The target was a DUF2007 domain-containing protein from Flavobacteriaceae.

Target sequence: MMQEHVKIFTGMPIIASRLKTILEQAEIPTILKDEAESGRLAGFGSHSLSAQLFILNTDLEKAKPIIETYKKEIEE

Starting minibinder sequence: SPEQEAVLAAIKETAQKIFEKYKNDMKGMREALSRLFKALQRYIEGVDSSSFVRRILRLLKKAYRRMEEMEAQQ

Here is the predicted structure of the unmutated complex.
């Protein structure tokens, strides 16, 4: 069976970084891509307000309730 | 806790000062907010209270949303 990374969150880096911590505490490995770091834009002094978080597709069922709870808890 | 409330108030005040200072310079506003958020990202790594961290994150999300609204009005 082929495993592949799927994007489960796009948004503010600080929010993505916290979700990464929570998922990894549940033993779900993650990859965090900060747009400023990955894109190497002419982004001196701005633009790193978006990041993407990825997990393996085989971890989606375990991750889904964690992600939903987290998003609900930080929603207003 | 009174200490947590003081930190939250300080974050709000800092964001308000950024909005006022950079209201006519959206690039500068983004840069200033990015620096604030990065500093707070490191701060919350040392915070044990998940509820306090969530309150901080809600504040930052609100500040980011306000910045986006101000950009759309430009």

All structures and binding outcomes here were predicted by computation, not measured.

The first mutant carried V53W, L57F and K61V, all in the binder's third helix. The starting design, which served as the parent sequence, had no reliable pose on the target, so the old residues had no assignable contacts. The predicted binding call was a loss. The mutant could not be placed reliably either, leaving the result unexplained.

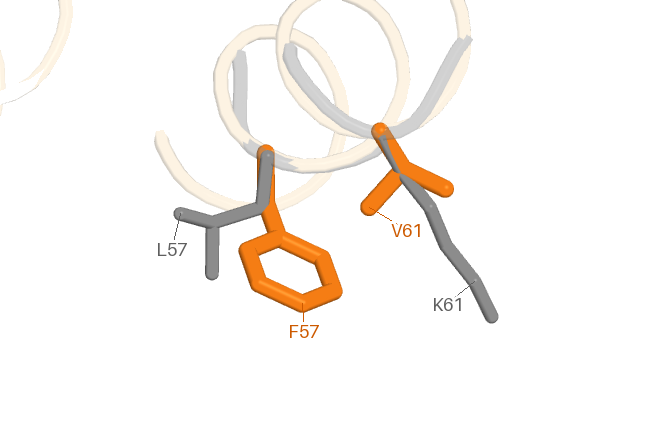
L57F and K61V with the old binder overlaid on the new pose, old side chains gray and new ones orange; target residues, blue elsewhere, are too distant to be drawn. Only one of the repeated predictions is pictured each time, with dashes for its possible hydrogen bonds; some don't hold up in repeat predictions, and the text doesn't count them.

The next mutant combined S34D in the second helix with R58H and L60G in the third, again with no known contacts beforehand. On this prediction, the edits would make binding weaker. No dependable pose emerged. Glycine can destabilize a helix, but its effect could not be separated from the others.

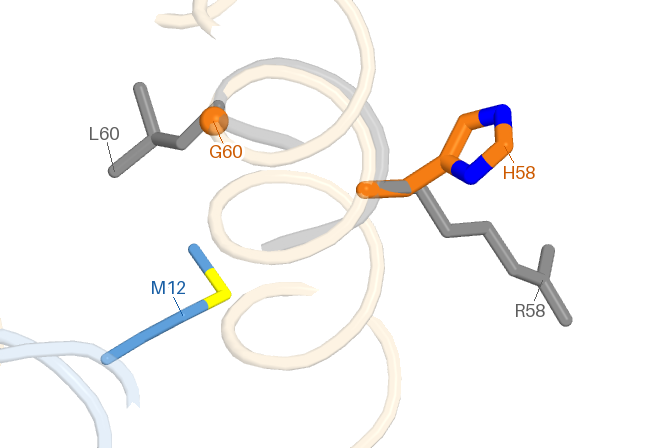
R58H and L60G near target Met12, with the old binder overlaid on the new pose.

E31H and F37R in the second helix were tried with R54L in the third, on the same unplaced design. Against the parent sequence, this mutant likely lost on predicted binding. Its position on the target stayed uncertain, so contacts offered no explanation.

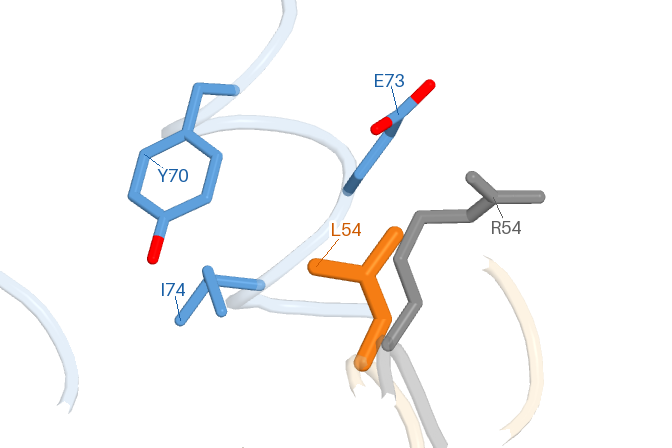
R54L with target Tyr70, Glu73 and Ile74.

E31S, F37V and R58H revisited three of those positions, whose partners were still unknown. Computed binding placed the mutant below the parent sequence. There was again no trustworthy pose to interpret, and the starting design was retained.

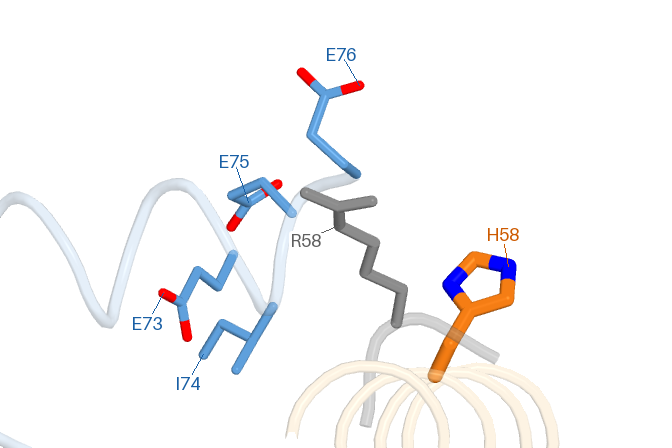
R58H with target Glu73, Ile74, Glu75 and Glu76.

Another mutant of the unplaced starting design joined L40F in the second helix to V53W and R54V in the third. The predicted binding call was a gain, and it became the parent sequence. A well-defined pose appeared: binder Trp53 lay against target Arg18, Ile22 and Tyr70, binder Val54 met target Glu73, and binder Phe40 grazed target Ile14. Nonpolar packing at positions 53 and 54 may have seated the third helix, though no edit was isolated and V53W had also appeared in a losing mutant.

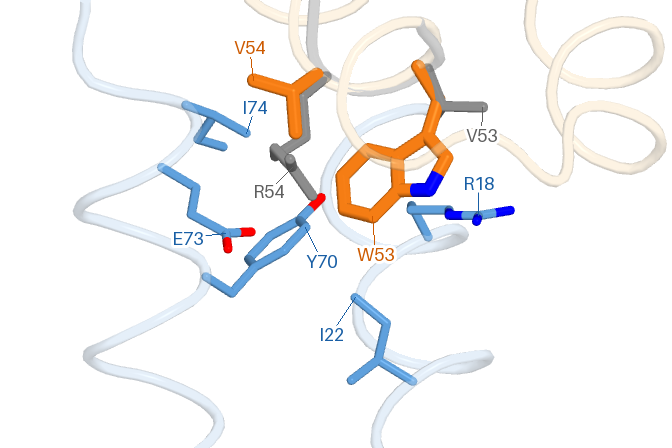
V53W and R54V with target Arg18, Ile22, Tyr70, Glu73 and Ile74.

K27H, E31R and F37T all fell in the second helix. Binder Lys27 and Glu31 had no persistent partners, whereas Phe37 rested on target Met12 and Leu49. The edits were predicted to make binding much weaker. The pose became unreliable, plausibly because a small, polar threonine could not cover that hydrophobic patch, although the other edits may have contributed.

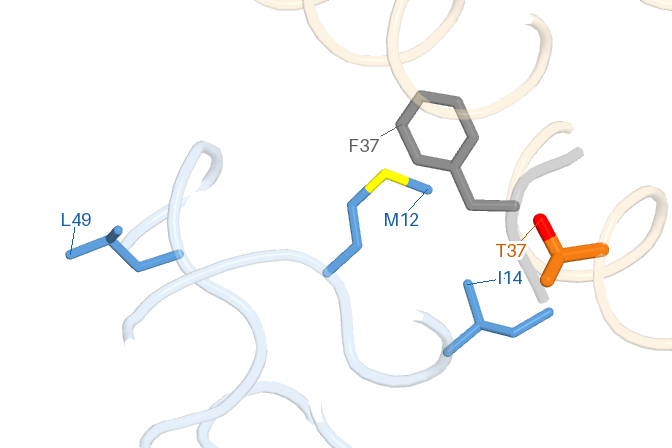
F37T with target Met12, Ile14 and Leu49.

V54L alone lengthened the third-helix side chain that sat against target Glu73. Against the parent sequence, it lost heavily on predicted binding. No credible pose remained. Since both residues are hydrophobic, shape was the likely cause, with compact valine fitting where the longer leucine did not.

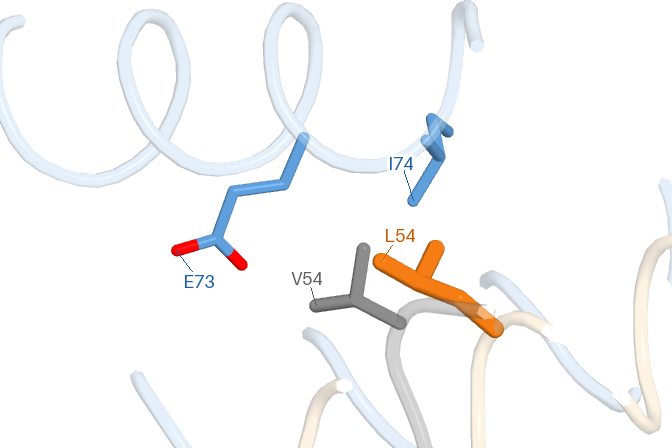
V54L with target Glu73 and Ile74.

E31R was then combined with L57Y and L60Y. Binder Glu31 had no stable contact; in the third helix, Leu57 nestled among target Ile14, Arg18, Tyr70 and Ile74, and Leu60 brushed target Met12 and Ile14. The calculation placed this mutant far below the parent sequence. It had no settled pose. Bulky tyrosines may have crowded the interface, particularly at the enclosed position 57.

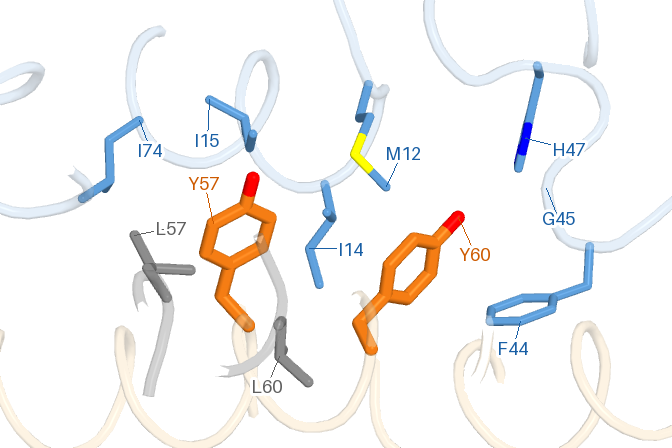
L57Y and L60Y with target residues including Met12, Ile14, Ile15 and Ile74.

R58K exchanged one positive residue for another in the third helix. Binder Arg58 had hydrogen-bonded to the backbone of target Glu73 and leaned on target Ile74. The predicted binding call was a large loss. The binder could no longer be placed with confidence, suggesting that charge alone was insufficient and that arginine's reach and flat, hydrogen-bonding guanidinium group mattered.

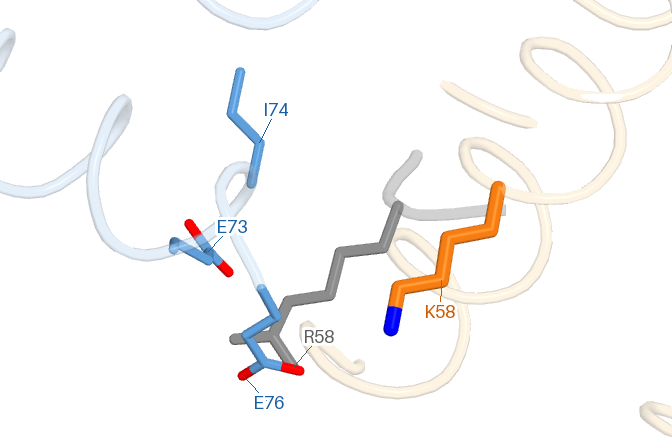
R58K with target Glu73, Ile74 and Glu76.

I44M altered a second-helix residue that touched target Ile14 and made a backbone hydrogen bond to target Arg18. On this prediction, the edit would make binding much stronger, and it was carried forward. Met44 itself held no steady contact, but the third helix's contacts shifted. Binder Trp53 left target Ile22 and Tyr70 and gained Ile14, binder Leu57 reached target Ile15, and binder Leu60 settled onto target Ile14. The flexible, unbranched methionine may have helped indirectly, by letting its neighbors sit better.

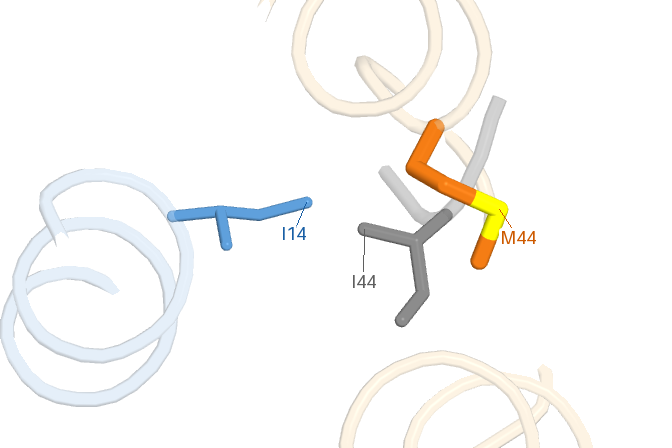
I44M with target Ile14.

The following mutant carried R30L, W53Y and K62D. Binder Arg30, in the second helix, had touched target Leu49; in the third, Trp53 lay on target Ile14 and Arg18, while Lys62 had no regular partner. Against the parent sequence, the mutant was expected to lose badly on binding. Its pose was unresolved. Removing two positive charges and adding a negative one may have been unfavorable near the target's acidic C-terminus, but the tyrosine could also have been responsible.

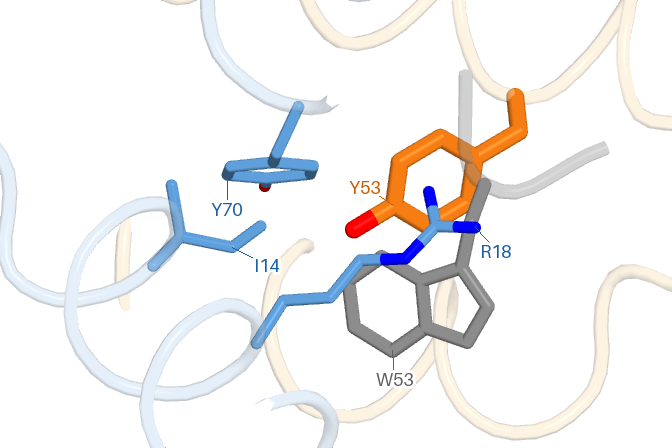
W53Y with target Ile14, Arg18 and Tyr70.

W53I, Y64H and E69A were confined to the third helix. Binder Trp53 had contacted target Ile14 and Arg18, binder Tyr64 covered target Met12 and Leu49, and binder Glu69 had no lasting contact. Modelling placed the mutant about level with the parent sequence, which was kept. Ile53 retained only Arg18, His64 kept both partners, and Ala69 stayed free. Binder Gln41 gained a hydrogen bond to target Ser17 and binder Met44 reached target Ile14, while binder Leu57 and Leu60 lost target Ile15 and Ile14, respectively. These changes may have cancelled out.

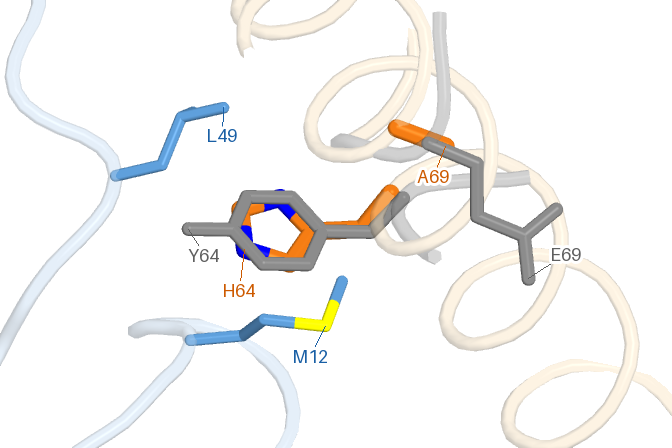
Y64H and E69A with target Met12 and Leu49.

W53I was also tried with F40L and L60A. Binder Phe40 had only skimmed target Ile14, binder Leu60 pressed against it, and binder Trp53 spanned it and target Arg18. The predicted binding call was a gain, making this mutant the parent sequence. Leu40, the starting residue restored, still skimmed Ile14, Ala60 stayed against it, and Ile53 met Arg18. Binder Gln41 now packed against and hydrogen-bonded to target Ser17, and binder Met44 reached Ile14, although binder Met67 lost target Leu49. Smaller side chains may together have let the second helix approach more closely.

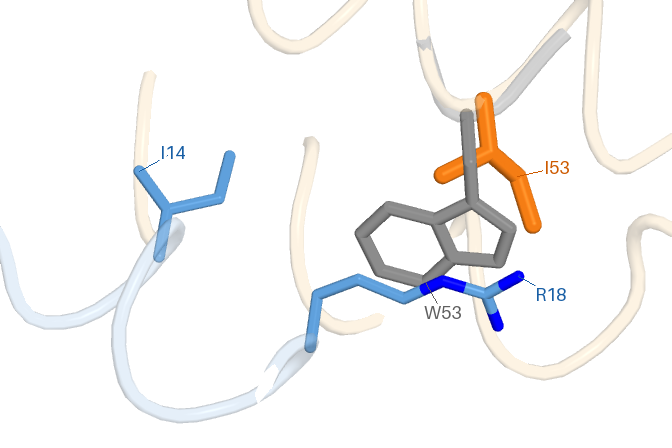
W53I with target Ile14 and Arg18.

L57F alone changed the third-helix leucine surrounded by target Ile14, Arg18, Tyr70 and Ile74. It was predicted to make binding far weaker. No reliable pose survived. The site probably could not accommodate an aromatic ring, consistent with the earlier losses of mutants containing Phe57 or Tyr57.

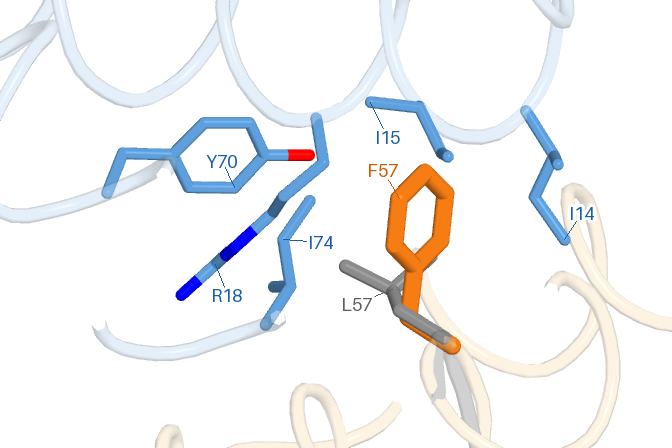
L57F overlaid on the parent sequence's pose, with target Ile14, Ile15, Arg18, Tyr70 and Ile74.

T14I in the first helix accompanied S51E and K61L in the third. Binder Thr14 and Ser51 had no consistent contacts. Binder Lys61 lay along target Ile15 and Ile74, hydrogen-bonded to the latter's backbone and formed a salt bridge with target Glu75. Against the parent sequence, the mutant likely tied on predicted binding, and it was not adopted. Positions 14 and 51 stayed unengaged and Leu61 kept only Ile15, but binder Arg65 took over the salt bridge to Glu75, perhaps compensating.

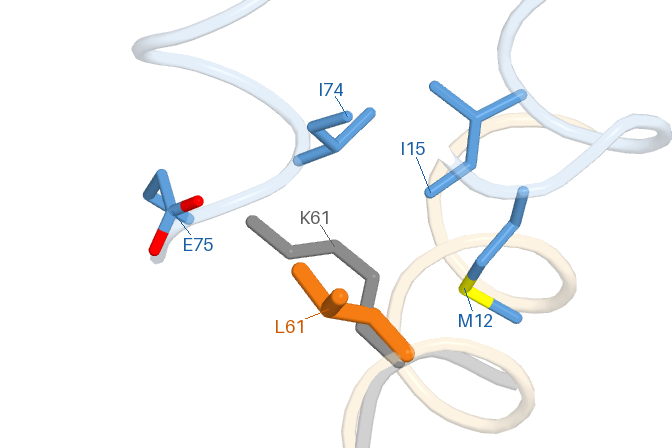
K61L with target Met12, Ile15, Ile74 and Glu75.

F37Y in the second helix was combined with I53D and V54K in the third. The old residues had rested on target Met12, Arg18 and Glu73, respectively. Predicted binding fell far below that of the parent sequence. Yet binder Asp53 and Lys54 formed salt bridges with Arg18 and Glu73, binder Tyr37 added target Leu49, and binder Glu31 and Leu40 packed against target His47 and Ile14, respectively. The contacts did not explain the loss; possibly the new charges cost more to strip of water than their pairing repaid.

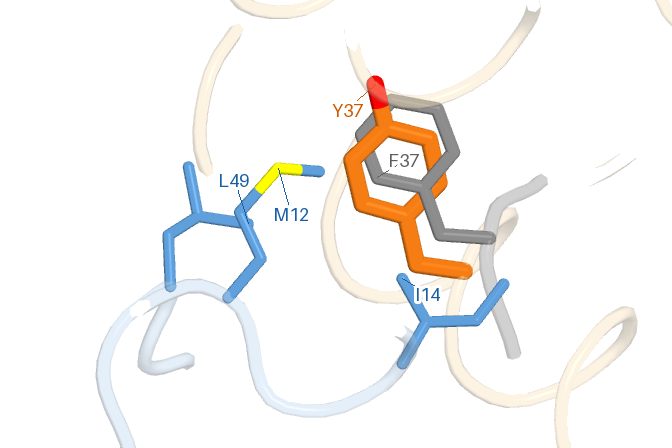
F37Y with target Met12, Ile14 and Leu49.

The best design overall was the mutant made with F40L, W53I and L60A. It differed from the start by I44M, V53I, R54V and L60A, and its predicted binding was far better, with a confidently modelled interface.

Best sequence: SPEQEAVLAAIKETAQKIFEKYKNDMKGMREALSRLFKALQRYMEGVDSSSFIVRILRLAKKAYRRMEEMEAQQ

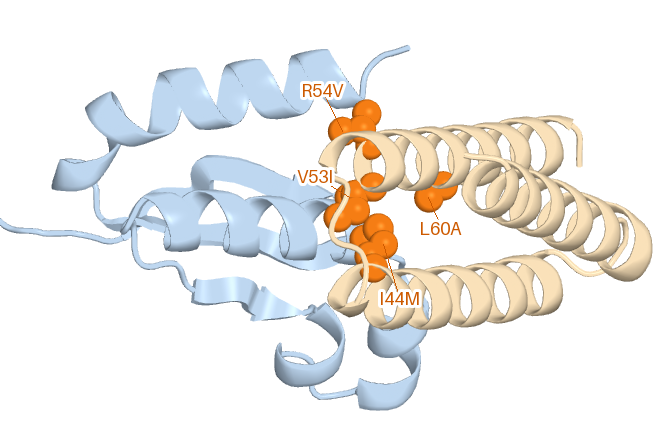
The whole final complex, with the target pale blue, the binder pale orange and side chains that differ from the start as orange spheres.

The predictions favored a binder whose third helix laid modestly sized aliphatic side chains on the target. Binder Leu57 was central, among target Ile14, Arg18, Tyr70 and Ile74, with binder Ile53, Val54 and Ala60 against target Arg18, Glu73 and Ile14, respectively. Position 53 also accepted tryptophan. At the target's C-terminus, they favored arginine at binder position 58, bonded to the backbone of Glu73, while Lys61 appeared replaceable when binder Arg65 paired with target Glu75.

On the second helix, the predictions favored methionine over isoleucine at position 44, and the best design set Gln41 against target Ser17 and Arg30 against target His47. Binder Phe37 and Tyr64 covered target Met12, with histidine apparently tolerated at 64. The clearest edits to avoid were V54L, L57F and R58K, each a large predicted loss alone. Mutants that removed the ring at 37 or put charges at 53 and 54 also fared poorly, though those edits were only tested in company.